Target, 5-carboxymethyl-2-hydroxymuconate isomerase from Budvicia aquatica: MPHIHISFTPNLPAQDNLETFALNLHHAISPVVASGVENFKSYILPLNRIVFGSNDKEKALLRIDIRMYAGRSDEVKQQVAEIIINEAKKLFTDASCTTPTEISVEVRDIEKENSHSALIND

Starting minibinder: VDEEEEEISFYESYARSAENNAAAAAAARAIAQVLRENAKSGDSEGISELEQQLQEEIQQSDDETTKLILRVFLSRLQSMRRRRRHH

Predicted structure:
């Protein structure tokens, strides 16, 4: 069950496109990790404030954390990170996107035995 | 459900849901069609042609995400053929 956290600063350009970005990630990552698109969940998390190192408020941040069940190789995890970076860059190709933006990605494991879920009114 | 039917179902489901990547959706649709025809006729000539077409599309694509997806599709086809030759 891949879980994707998409955190962003209020000054992120193209933030109206983040739902489409998340759907694109689901379809691009699905075959690489051998998990159906229906198993993906993305969480779009607006951040109120951010502090960069020496407090540079002129930068935007897009942070993507993906967690998947353990057992995938380092090569698969690297391919996932590459997909996320490549798709994220597409958000900012419009000439009006001039804000310096950092894209940050981390791929992590979930221990399957620690993950529980239930369906209500199914 | 045998391995080939599961593989066809994967590609058909992918093609229906991958609206935002027309190239990947079209490739999945083509793969499902060829695999379905191979299951009916037993003729593997279409699979070999499909693999060649995928390699050409990978070379021609200028989108790195699309290349990765198509390479995974190609790897799945090649793996499936190797397993069937050893049975």
């Amino acid at each position: 069950m891949p879980h994707i956290h998409i955190s962003f600063t209020p000054n992120l350009p193209a933030q109206d496109n983040l739902e489409t970005f998340a759907l694109n990630l689901h379809h691009a990552i699905s075959p690489v990790v051998a998990s159906g698109v229906e198993n993906f969940k993305s969480y779009i998390l607006p951040l109120n404030r951010i502090v960069f190192g020496s407090n540079d408020k002129e930068k935007a941040l897009l942070r993507i954390d993906i967690r998947m069940y353990a057992g995938r190789s380092d090569e698969v995890k690297q391919q996932v990170a590459e997909i996320i970076i490549n798709e994220a860059k597409k958000l900012f190709t419009d000439a009006s996107c001039t804000t310096p933006t950092e894209i940050s990605v981390e791929v992590r494991d979930i221990e399957k035995e620690n993950s529980h879920s239930a369906l209500i009114n199914d | 459900v045998d391995e080939e039917e599961e593989e066809i179902s994967f590609y058909e489901s992918y093609a229906r849901s991958a609206e935002n990547n027309a190239a990947a959706a079209a490739a999945a649709r083509a793969i499902a069609q060829v695999l379905r025809e191979n299951a009916k006729s037993g003729d593997s000539e279409g699979i070999s042609e499909l693999e060649q077409q995928l390699q050409e599309e990978i070379q021609q694509s200028d989108d790195e995400t699309t290349k990765l997806i198509l390479r995974v599709f190609l790897s799945r086809l090649q793996s499936m053929r190797r397993r069937r030759r050893h049975h």

All structures and binding effects described here are predicted by computation and have not been measured in the laboratory.

## Variant 1

Adding Ala18→Lys and Ile69→Phe to the binder should make binding weaker. The mutations put a positive charge in a binder loop and an aromatic ring in its fourth helix. Neither the starting design nor the variant can be placed reliably on the target, so contacts offer no explanation. The starting design remains the template, the best design so far, on which the next variant is built.

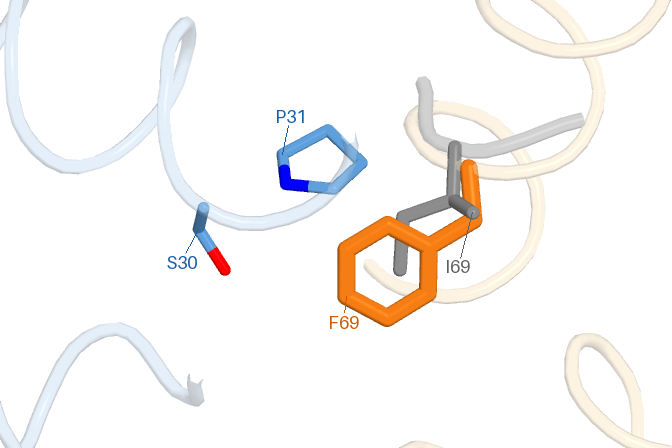
Ile69→Phe near target Ser30 and Pro31, with the old binder overlaid on the new pose, the old side chain in gray, the new one in orange and target residues in blue. Dashes in these pictures mark polar contacts in a single prediction; some don't hold up in repeat predictions, and the text doesn't count them.

## Variant 2

The combination of Ala18→Thr, Asn20→Leu and Thr65→Tyr seems to hurt predicted binding. Binder loop positions 18 and 20 gain and lose a polar group, respectively, while position 65 in the fourth helix becomes much bulkier. The binding mode is still uncertain, and the mutations are dropped.

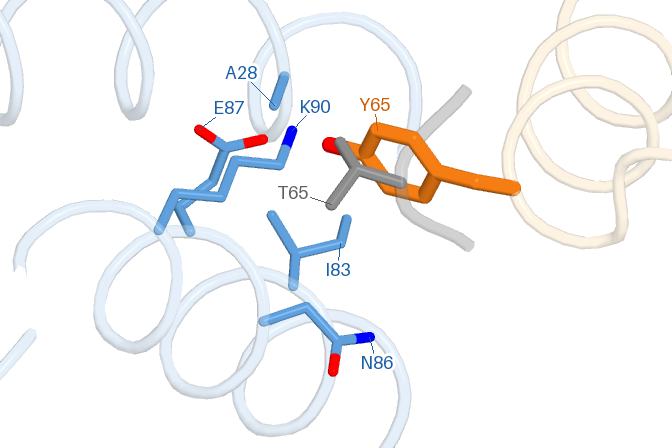
Thr65→Tyr with target Ala28, Ile83, Asn86, Glu87 and Lys90.

## Variant 3

Between the template and the Tyr14→Asn, Ser17→His variant, neither is predicted to be the better binder. In the binder's first helix, one position loses a ring and another, about a turn away, gains one. Since neither design has a dependable placement, the tie says little about what these positions prefer. The template is unchanged.

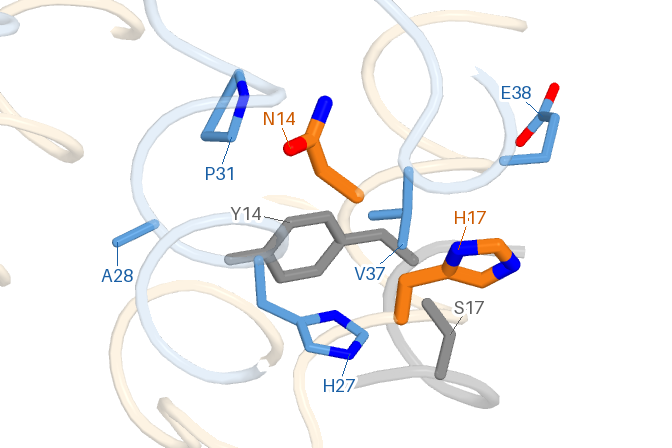
Tyr14→Asn and Ser17→His with target His27, Ala28, Pro31, Val37 and Glu38.

## Variant 4

Introducing Ser17→Lys, Leu68→His and Ile69→Val is expected to weaken binding. The binder's first helix gains a charge, and neighboring hydrophobic residues in its fourth become more polar and smaller, respectively. Lost nonpolar surface could contribute, but there are no reliable contacts to check this against. None of the mutations is kept.

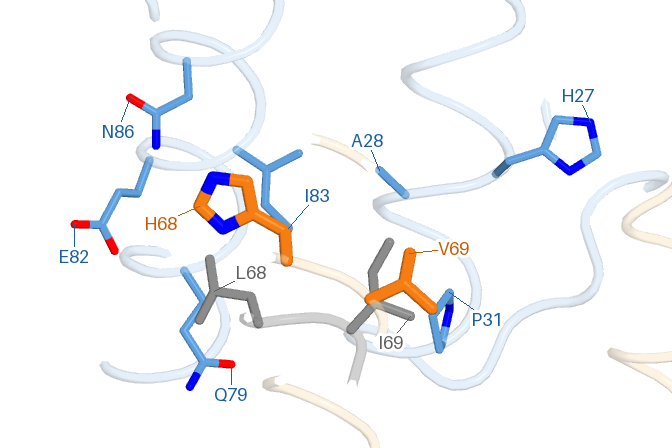
Leu68→His and Ile69→Val with target residues including Ala28, Pro31, Gln79 and Ile83.

## Variant 5

Together, Glu64→Ser, Leu68→Phe and Val72→Phe appear to reduce modelled binding. They remove a negative charge and add aromatic rings along one face of the binder's fourth helix. The added hydrophobic bulk does not produce a defined complex, and the template stays as it is.

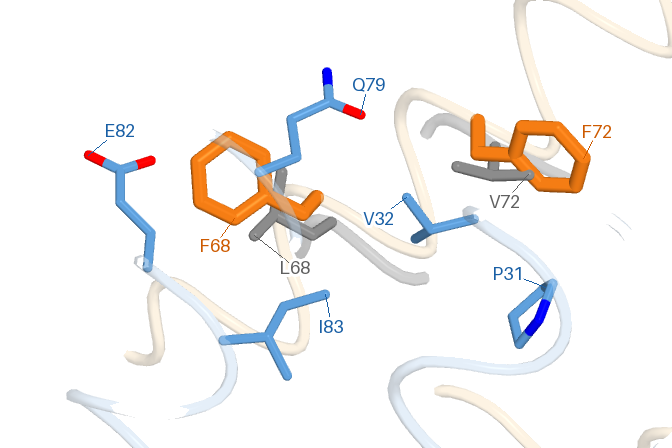
Leu68→Phe and Val72→Phe with target Pro31, Val32, Gln79, Glu82 and Ile83.

## Variant 6

Of the template and the variant carrying Tyr14→Trp, Glu64→Leu and Leu68→Asn, the better predicted binder is the template. The ring in the binder's first helix grows, while in the fourth helix position 64 turns hydrophobic and position 68 polar. Docking remains unresolved, leaving the decline unexplained, and the variant is set aside.

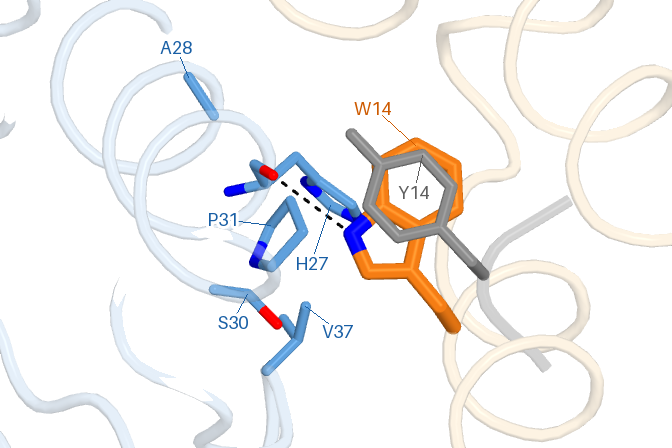
Tyr14→Trp with target His27, Ala28, Ser30, Pro31 and Val37.

## Variant 7

Adding Tyr14→Phe, Asn20→Asp and Thr65→Gly should make binding weaker. Binder positions 14 and 65 each lose a hydroxyl, and loop position 20 becomes acidic. Glycine also tends to destabilize helices, although without a trustworthy model of the complex no cause can be assigned. The starting design is still the template.

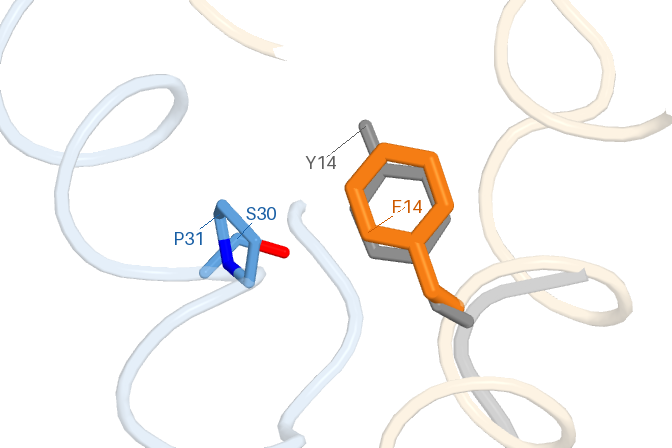
Tyr14→Phe near target Ser30 and Pro31, with the old binder overlaid on the new pose.

## Variant 8

The Ser13→Asn and Ser17→Thr changes seem to help predicted binding, and the binder now takes up a defined position on the target. Both lie in the binder's first helix. Asn13 donates a hydrogen bond to target Glu38, while Thr17 hydrogen-bonds to target His27 through both its backbone and its side chain.

Asparagine reaches farther than serine, and threonine keeps the hydroxyl while restricting its motion. Either could help secure the helix against these polar groups, but their contributions cannot be separated. This variant becomes the template.

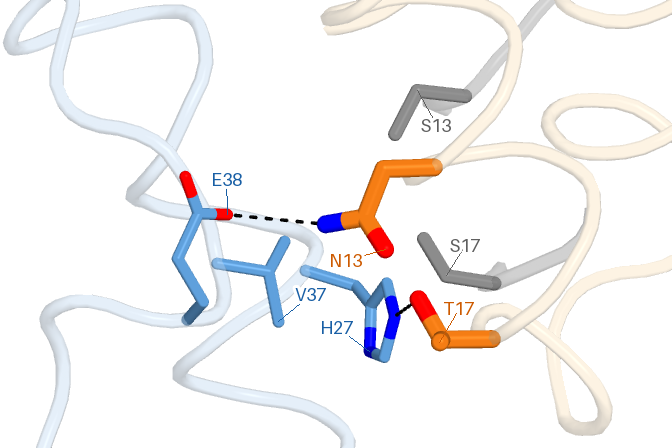
Ser17→Thr and Ser13→Asn with target His27, Val37 and Glu38.

## Variant 9

Of the new template and the Phe10→Met, Tyr14→Arg variant, the template is by far the better predicted binder. In the template's first helix, Phe10 rests against target Pro31, while Tyr14 lies against His27 and Pro31 and hydrogen-bonds to the His27 backbone. The variant can no longer be positioned reliably.

Aromatic faces pair well with proline rings, so replacing both with flexible chains, one of them charged, plausibly removes an anchor. Phe10 and Tyr14 are retained.

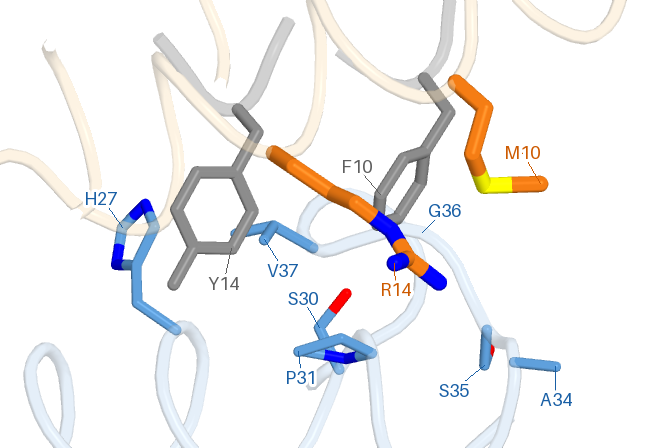
Tyr14→Arg and Phe10→Met near target His27, Ser30, Pro31 and Val37, with the variant overlaid on the template's pose.

## Variant 10

Putting Ala18→Leu and Leu68→Gly into the binder is expected to make binding much weaker. In the template, binder loop residue Ala18 touches target His27 and hydrogen-bonds to it through the backbone. Leu68, in the fourth helix, covers target Val32 and Ile83.

The variant loses its defined binding mode. Glycine would leave that hydrophobic patch uncovered and could loosen the helix, which is a likely cause, although Leu18 may also contribute. Both mutations are discarded.

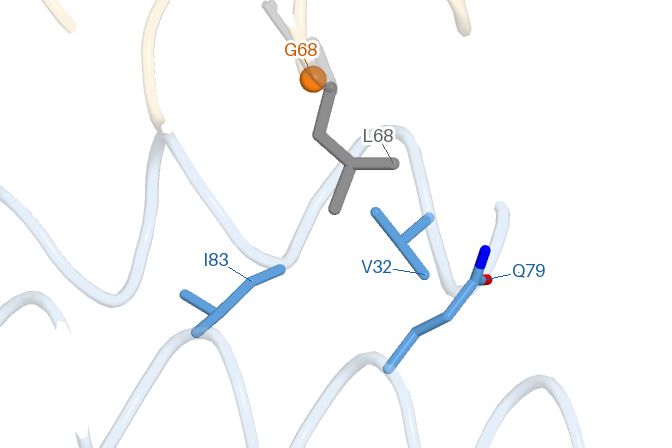
Leu68→Gly near target Val32, Gln79 and Ile83, with the variant overlaid on the template's pose.

## Variant 11

The pairing of Tyr14→His with Val72→Phe seems to hurt modelled binding badly. The template's Tyr14 contacts target His27 and Pro31, and its Val72 sits against Pro31 and Val32. The variant has no dependable placement.

Histidine may be too short to reproduce tyrosine's hydrogen bond to the His27 backbone, and phenylalanine may crowd the space that valine occupies. Either could account for the loss, and the template is kept.

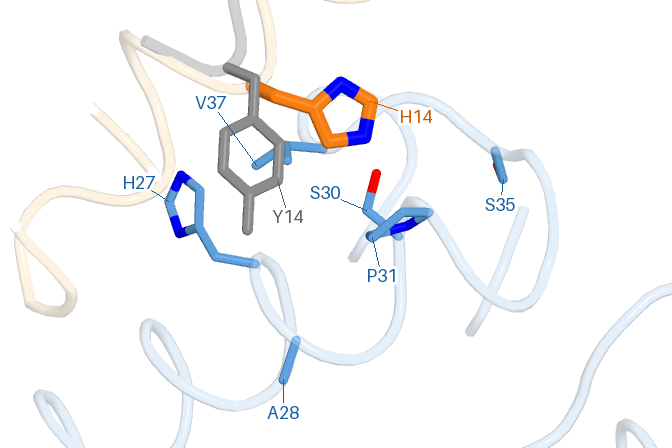
Tyr14→His near target His27, Ser30, Pro31 and Val37, with the variant overlaid on the template's pose.

## Variant 12

Between the template and the Glu64→Pro, Val72→Ala, Arg82→Glu variant, the variant is predicted to be much the better binder. All these positions are in the binder's fourth helix. Glu64 only grazes target Asn86, whereas Pro64 settles against it. Ala72 keeps valine's contacts with target Pro31 and Val32, and binder position 82 has no persistent contact before or after.

Proline is well suited to the start of a helix, and here it also removes a negative charge near the target's acidic Glu82 and Glu87. The smaller alanine may let the helix seat more comfortably. These inferences concern the set as a whole, which is carried forward even though binder Asn13 loses its bond to target Glu38 and Leu68 loses contact with Val32.

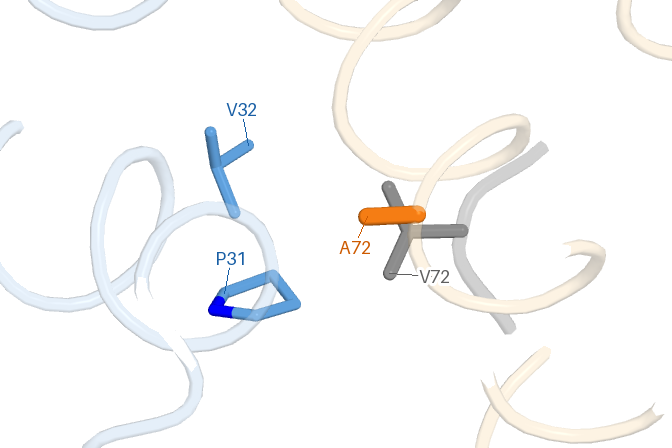
Val72→Ala with target Pro31 and Val32.

## Variant 13

Adding Asp63→Ser and Arg76→Ser should make binding far weaker. Binder Asp63, in the loop before the fourth helix, forms a salt bridge with target Lys90 and a hydrogen bond with Asn86, despite lying near the like-charged Glu87. Arg76, farther along that helix, only brushes target Ala34.

The variant's position on the target becomes uncertain. Serine cannot form the salt bridge, so the loss of Asp63 is the more plausible cause, though it is not tested alone. The template is unchanged.

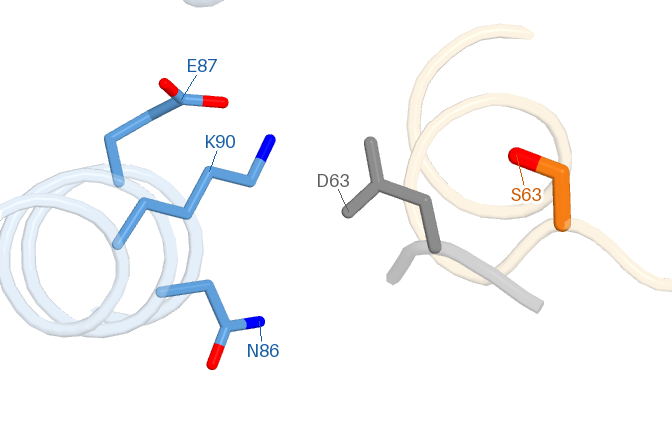
Asp63→Ser with target Asn86, Glu87 and Lys90.

## Variant 14

The set of Asp63→Glu, Pro64→Arg and Ile69→Val appears to hurt predicted binding. Binder Glu63 preserves aspartate's bonds to target Asn86 and Lys90, as well as its proximity to Glu87. Arg64 trades proline's contact with Asn86 for packing and a salt bridge with target Glu82. Val69, like isoleucine, meets target Ala28 and Pro31.

The contacts alone do not explain the decline. Greater flexibility at positions 63 and 64, or less hydrophobic volume at 69, may outweigh the new salt bridge. The mutations are not adopted.

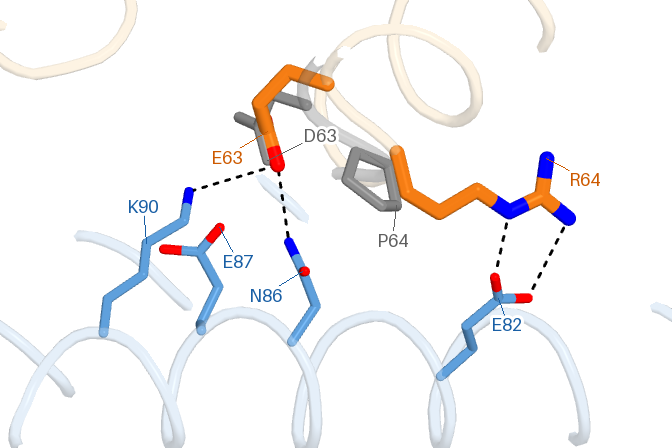
Asp63→Glu and Pro64→Arg with target Glu82, Asn86, Glu87 and Lys90.

## Variant 15

Of the template and the Leu68→Ile, Phe73→Met, Arg76→Asn variant, the better predicted binder is the variant. In the binder's fourth helix, Ile68 keeps leucine's contacts with target Gln79 and Ile83 and also reaches Glu82. Met73 takes over from phenylalanine against target Pro31, and Asn76 gives up arginine's marginal contact with Ala34.

The interface shifts elsewhere too. Binder Phe10 gains target Ala34 and Ser35, and Tyr14 gains Ser30. Meanwhile Thr17 loses its side-chain bond to His27, Ala18 draws away from His27, and Ile69 leaves Pro31. A slimmer, flexible residue at 73 may allow the aromatic pair to fit more closely, though no mutation is isolated. This variant becomes the template.

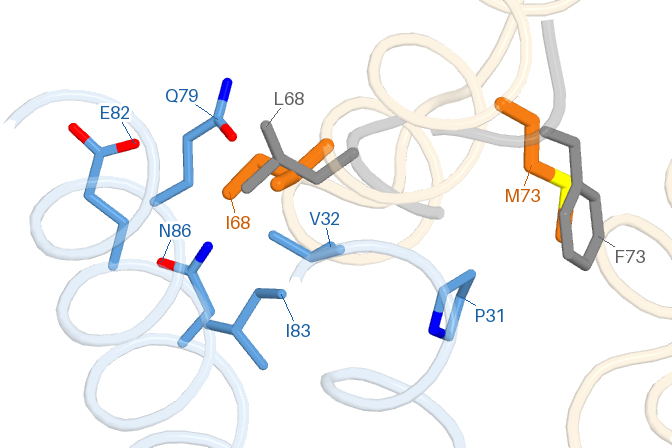
Leu68→Ile and Phe73→Met with target Pro31, Val32, Gln79, Glu82, Ile83 and Asn86.

## Variant 16

Introducing Ser9→Arg and Arg83→Ala should leave binding about the same. These binder positions, in the first and fourth helices, make no lasting contact with the target in either form, which probably explains why moving a positive charge between them matters so little. Binder Asn20 stops leaning on target His27, with no evident net cost. The template is retained.

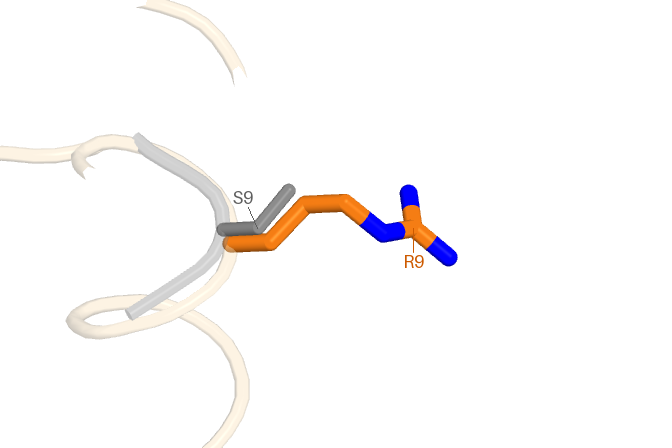
Ser9→Arg, with no target residue close enough to be drawn.

## Variant 17

The Phe10→Trp and Asn20→Val changes seem to hurt predicted binding severely. Binder Phe10 spans target Pro31, Ala34 and Ser35, whereas Trp10 meets Ser30 and Pro31 and no longer reaches that target loop. Binder Asn20 hydrogen-bonds to target Asn24 and touches His27, but Val20 offers only nonpolar contact with Asn24.

Binder Ala18 and Ile69 regain His27 and Pro31, respectively, while Tyr14 loses Ser30 and Met73 loses Pro31. The larger ring may disturb the fit around the proline, and valine cannot satisfy an amide partner. Neither mutation is kept.

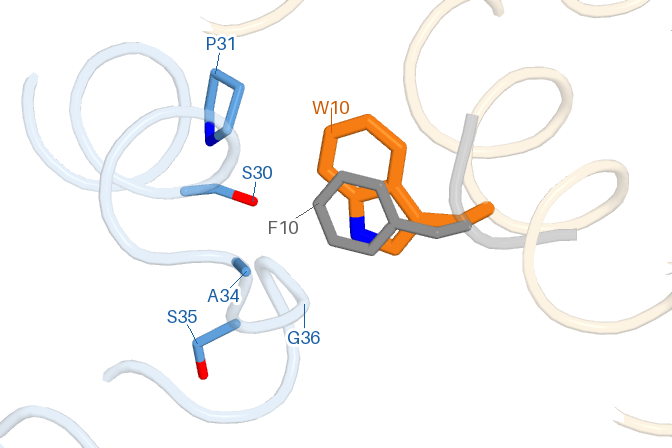
Phe10→Trp with target Ser30, Pro31, Ala34, Ser35 and Gly36.

## Variant 18

Between the template and the Thr17→Ser, Ala39→Arg, Met73→Phe variant, the template is predicted to bind far better. Binder Ser17 keeps the backbone hydrogen bond to target His27 and adds one from its side chain. Position 39, in the binder's second helix, stays clear of the target, and Phe73 touches target Pro31 as methionine does.

Binder Ala18 returns to His27, and Ile69 and Ala72 to Pro31, but Phe10 loses Ala34 and Ser35, and Tyr14 loses Ser30. This reverses much of the shift in variant 15. It suggests, without proving, that methionine at 73 supports the favored placement of the aromatic pair. The variant is dropped.

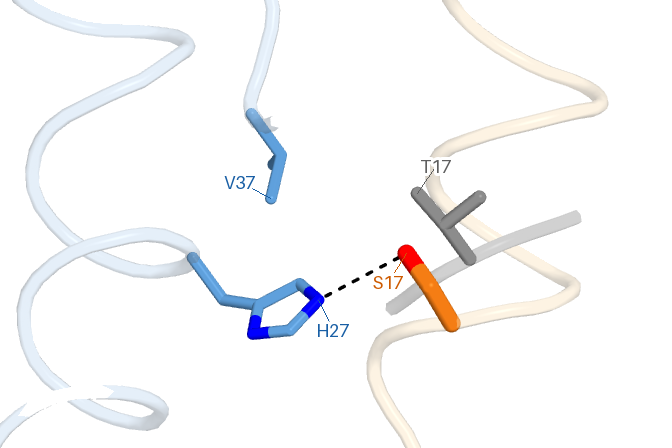
Thr17→Ser with target His27 and Val37.

## Variant 19

Adding Thr17→Ile and Ala18→Ile is expected to make little difference to binding. Binder Ile17 only skims target His27, without the backbone hydrogen bond seen for threonine. Ile18 makes fuller contact with His27 than alanine does, while binder Asn20 loses its contact with that ring. The gain and losses may roughly cancel, and the template stands.

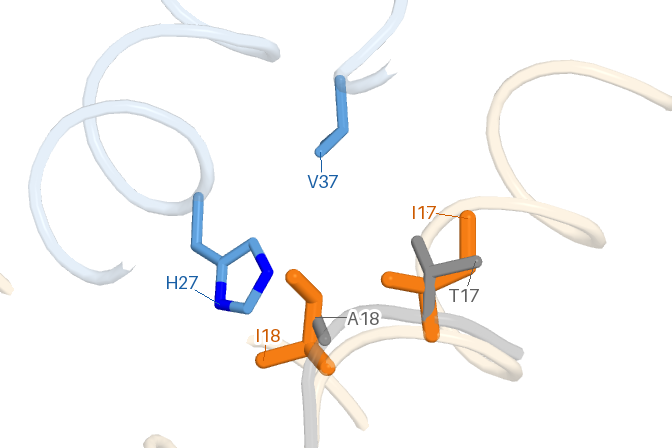
Thr17→Ile and Ala18→Ile with target His27 and Val37.

## Final design and target preferences

The best design is variant 15, which has a confidently modelled interface and is predicted to bind far better than the starting design. It carries Ser13→Asn, Ser17→Thr, Glu64→Pro, Leu68→Ile, Val72→Ala, Phe73→Met, Arg76→Asn and Arg82→Glu.

Final sequence: VDEEEEEISFYENYARTAENNAAAAAAARAIAQVLRENAKSGDSEGISELEQQLQEEIQQSDDPTTKIILRAMLSNLQSMRERRRHH

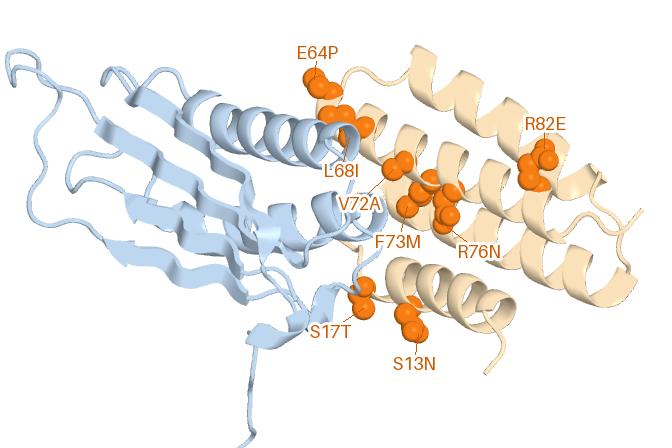
The final complex, with the target in pale blue, the binder in pale orange and side chains that differ from the start as orange spheres.

Because every variant combines mutations, preferences at individual positions are inferred. Around target Pro31, the predictions favor an aromatic pair on the binder's first helix. Phe10 covers Pro31, Ala34 and Ser35, while Tyr14 lies against His27, Ser30, Pro31 and Val37 and bonds to the His27 backbone. Binder Asn20 supplies an amide for target Asn24 and touches His27. Binder Thr17 bonds to His27 through its backbone, although isoleucine is tolerated there when paired with Ile18.

Along the binder's fourth helix, the predictions favor nonaromatic, hydrophobic side chains: Ile68 against target Gln79, Glu82 and Ile83, Ile69 against Ala28, a small Ala72 against Val32, and a flexible Met73 against Pro31. At the start of that helix they favor Asp63 for a salt bridge to target Lys90, Pro64 against Asn86, and Thr65, which contacts Ile83 and hydrogen-bonds to Glu87.

The predictions argue against replacing binder Phe10, Tyr14, Asn20 or Asp63, placing glycine at 65 or 68, making 68 polar, shortening 69, or putting phenylalanine at 68, 69, 72 or 73. An added salt bridge or hydrogen bond does not by itself improve predicted binding, and seems worthwhile only if the fit of both helices is preserved.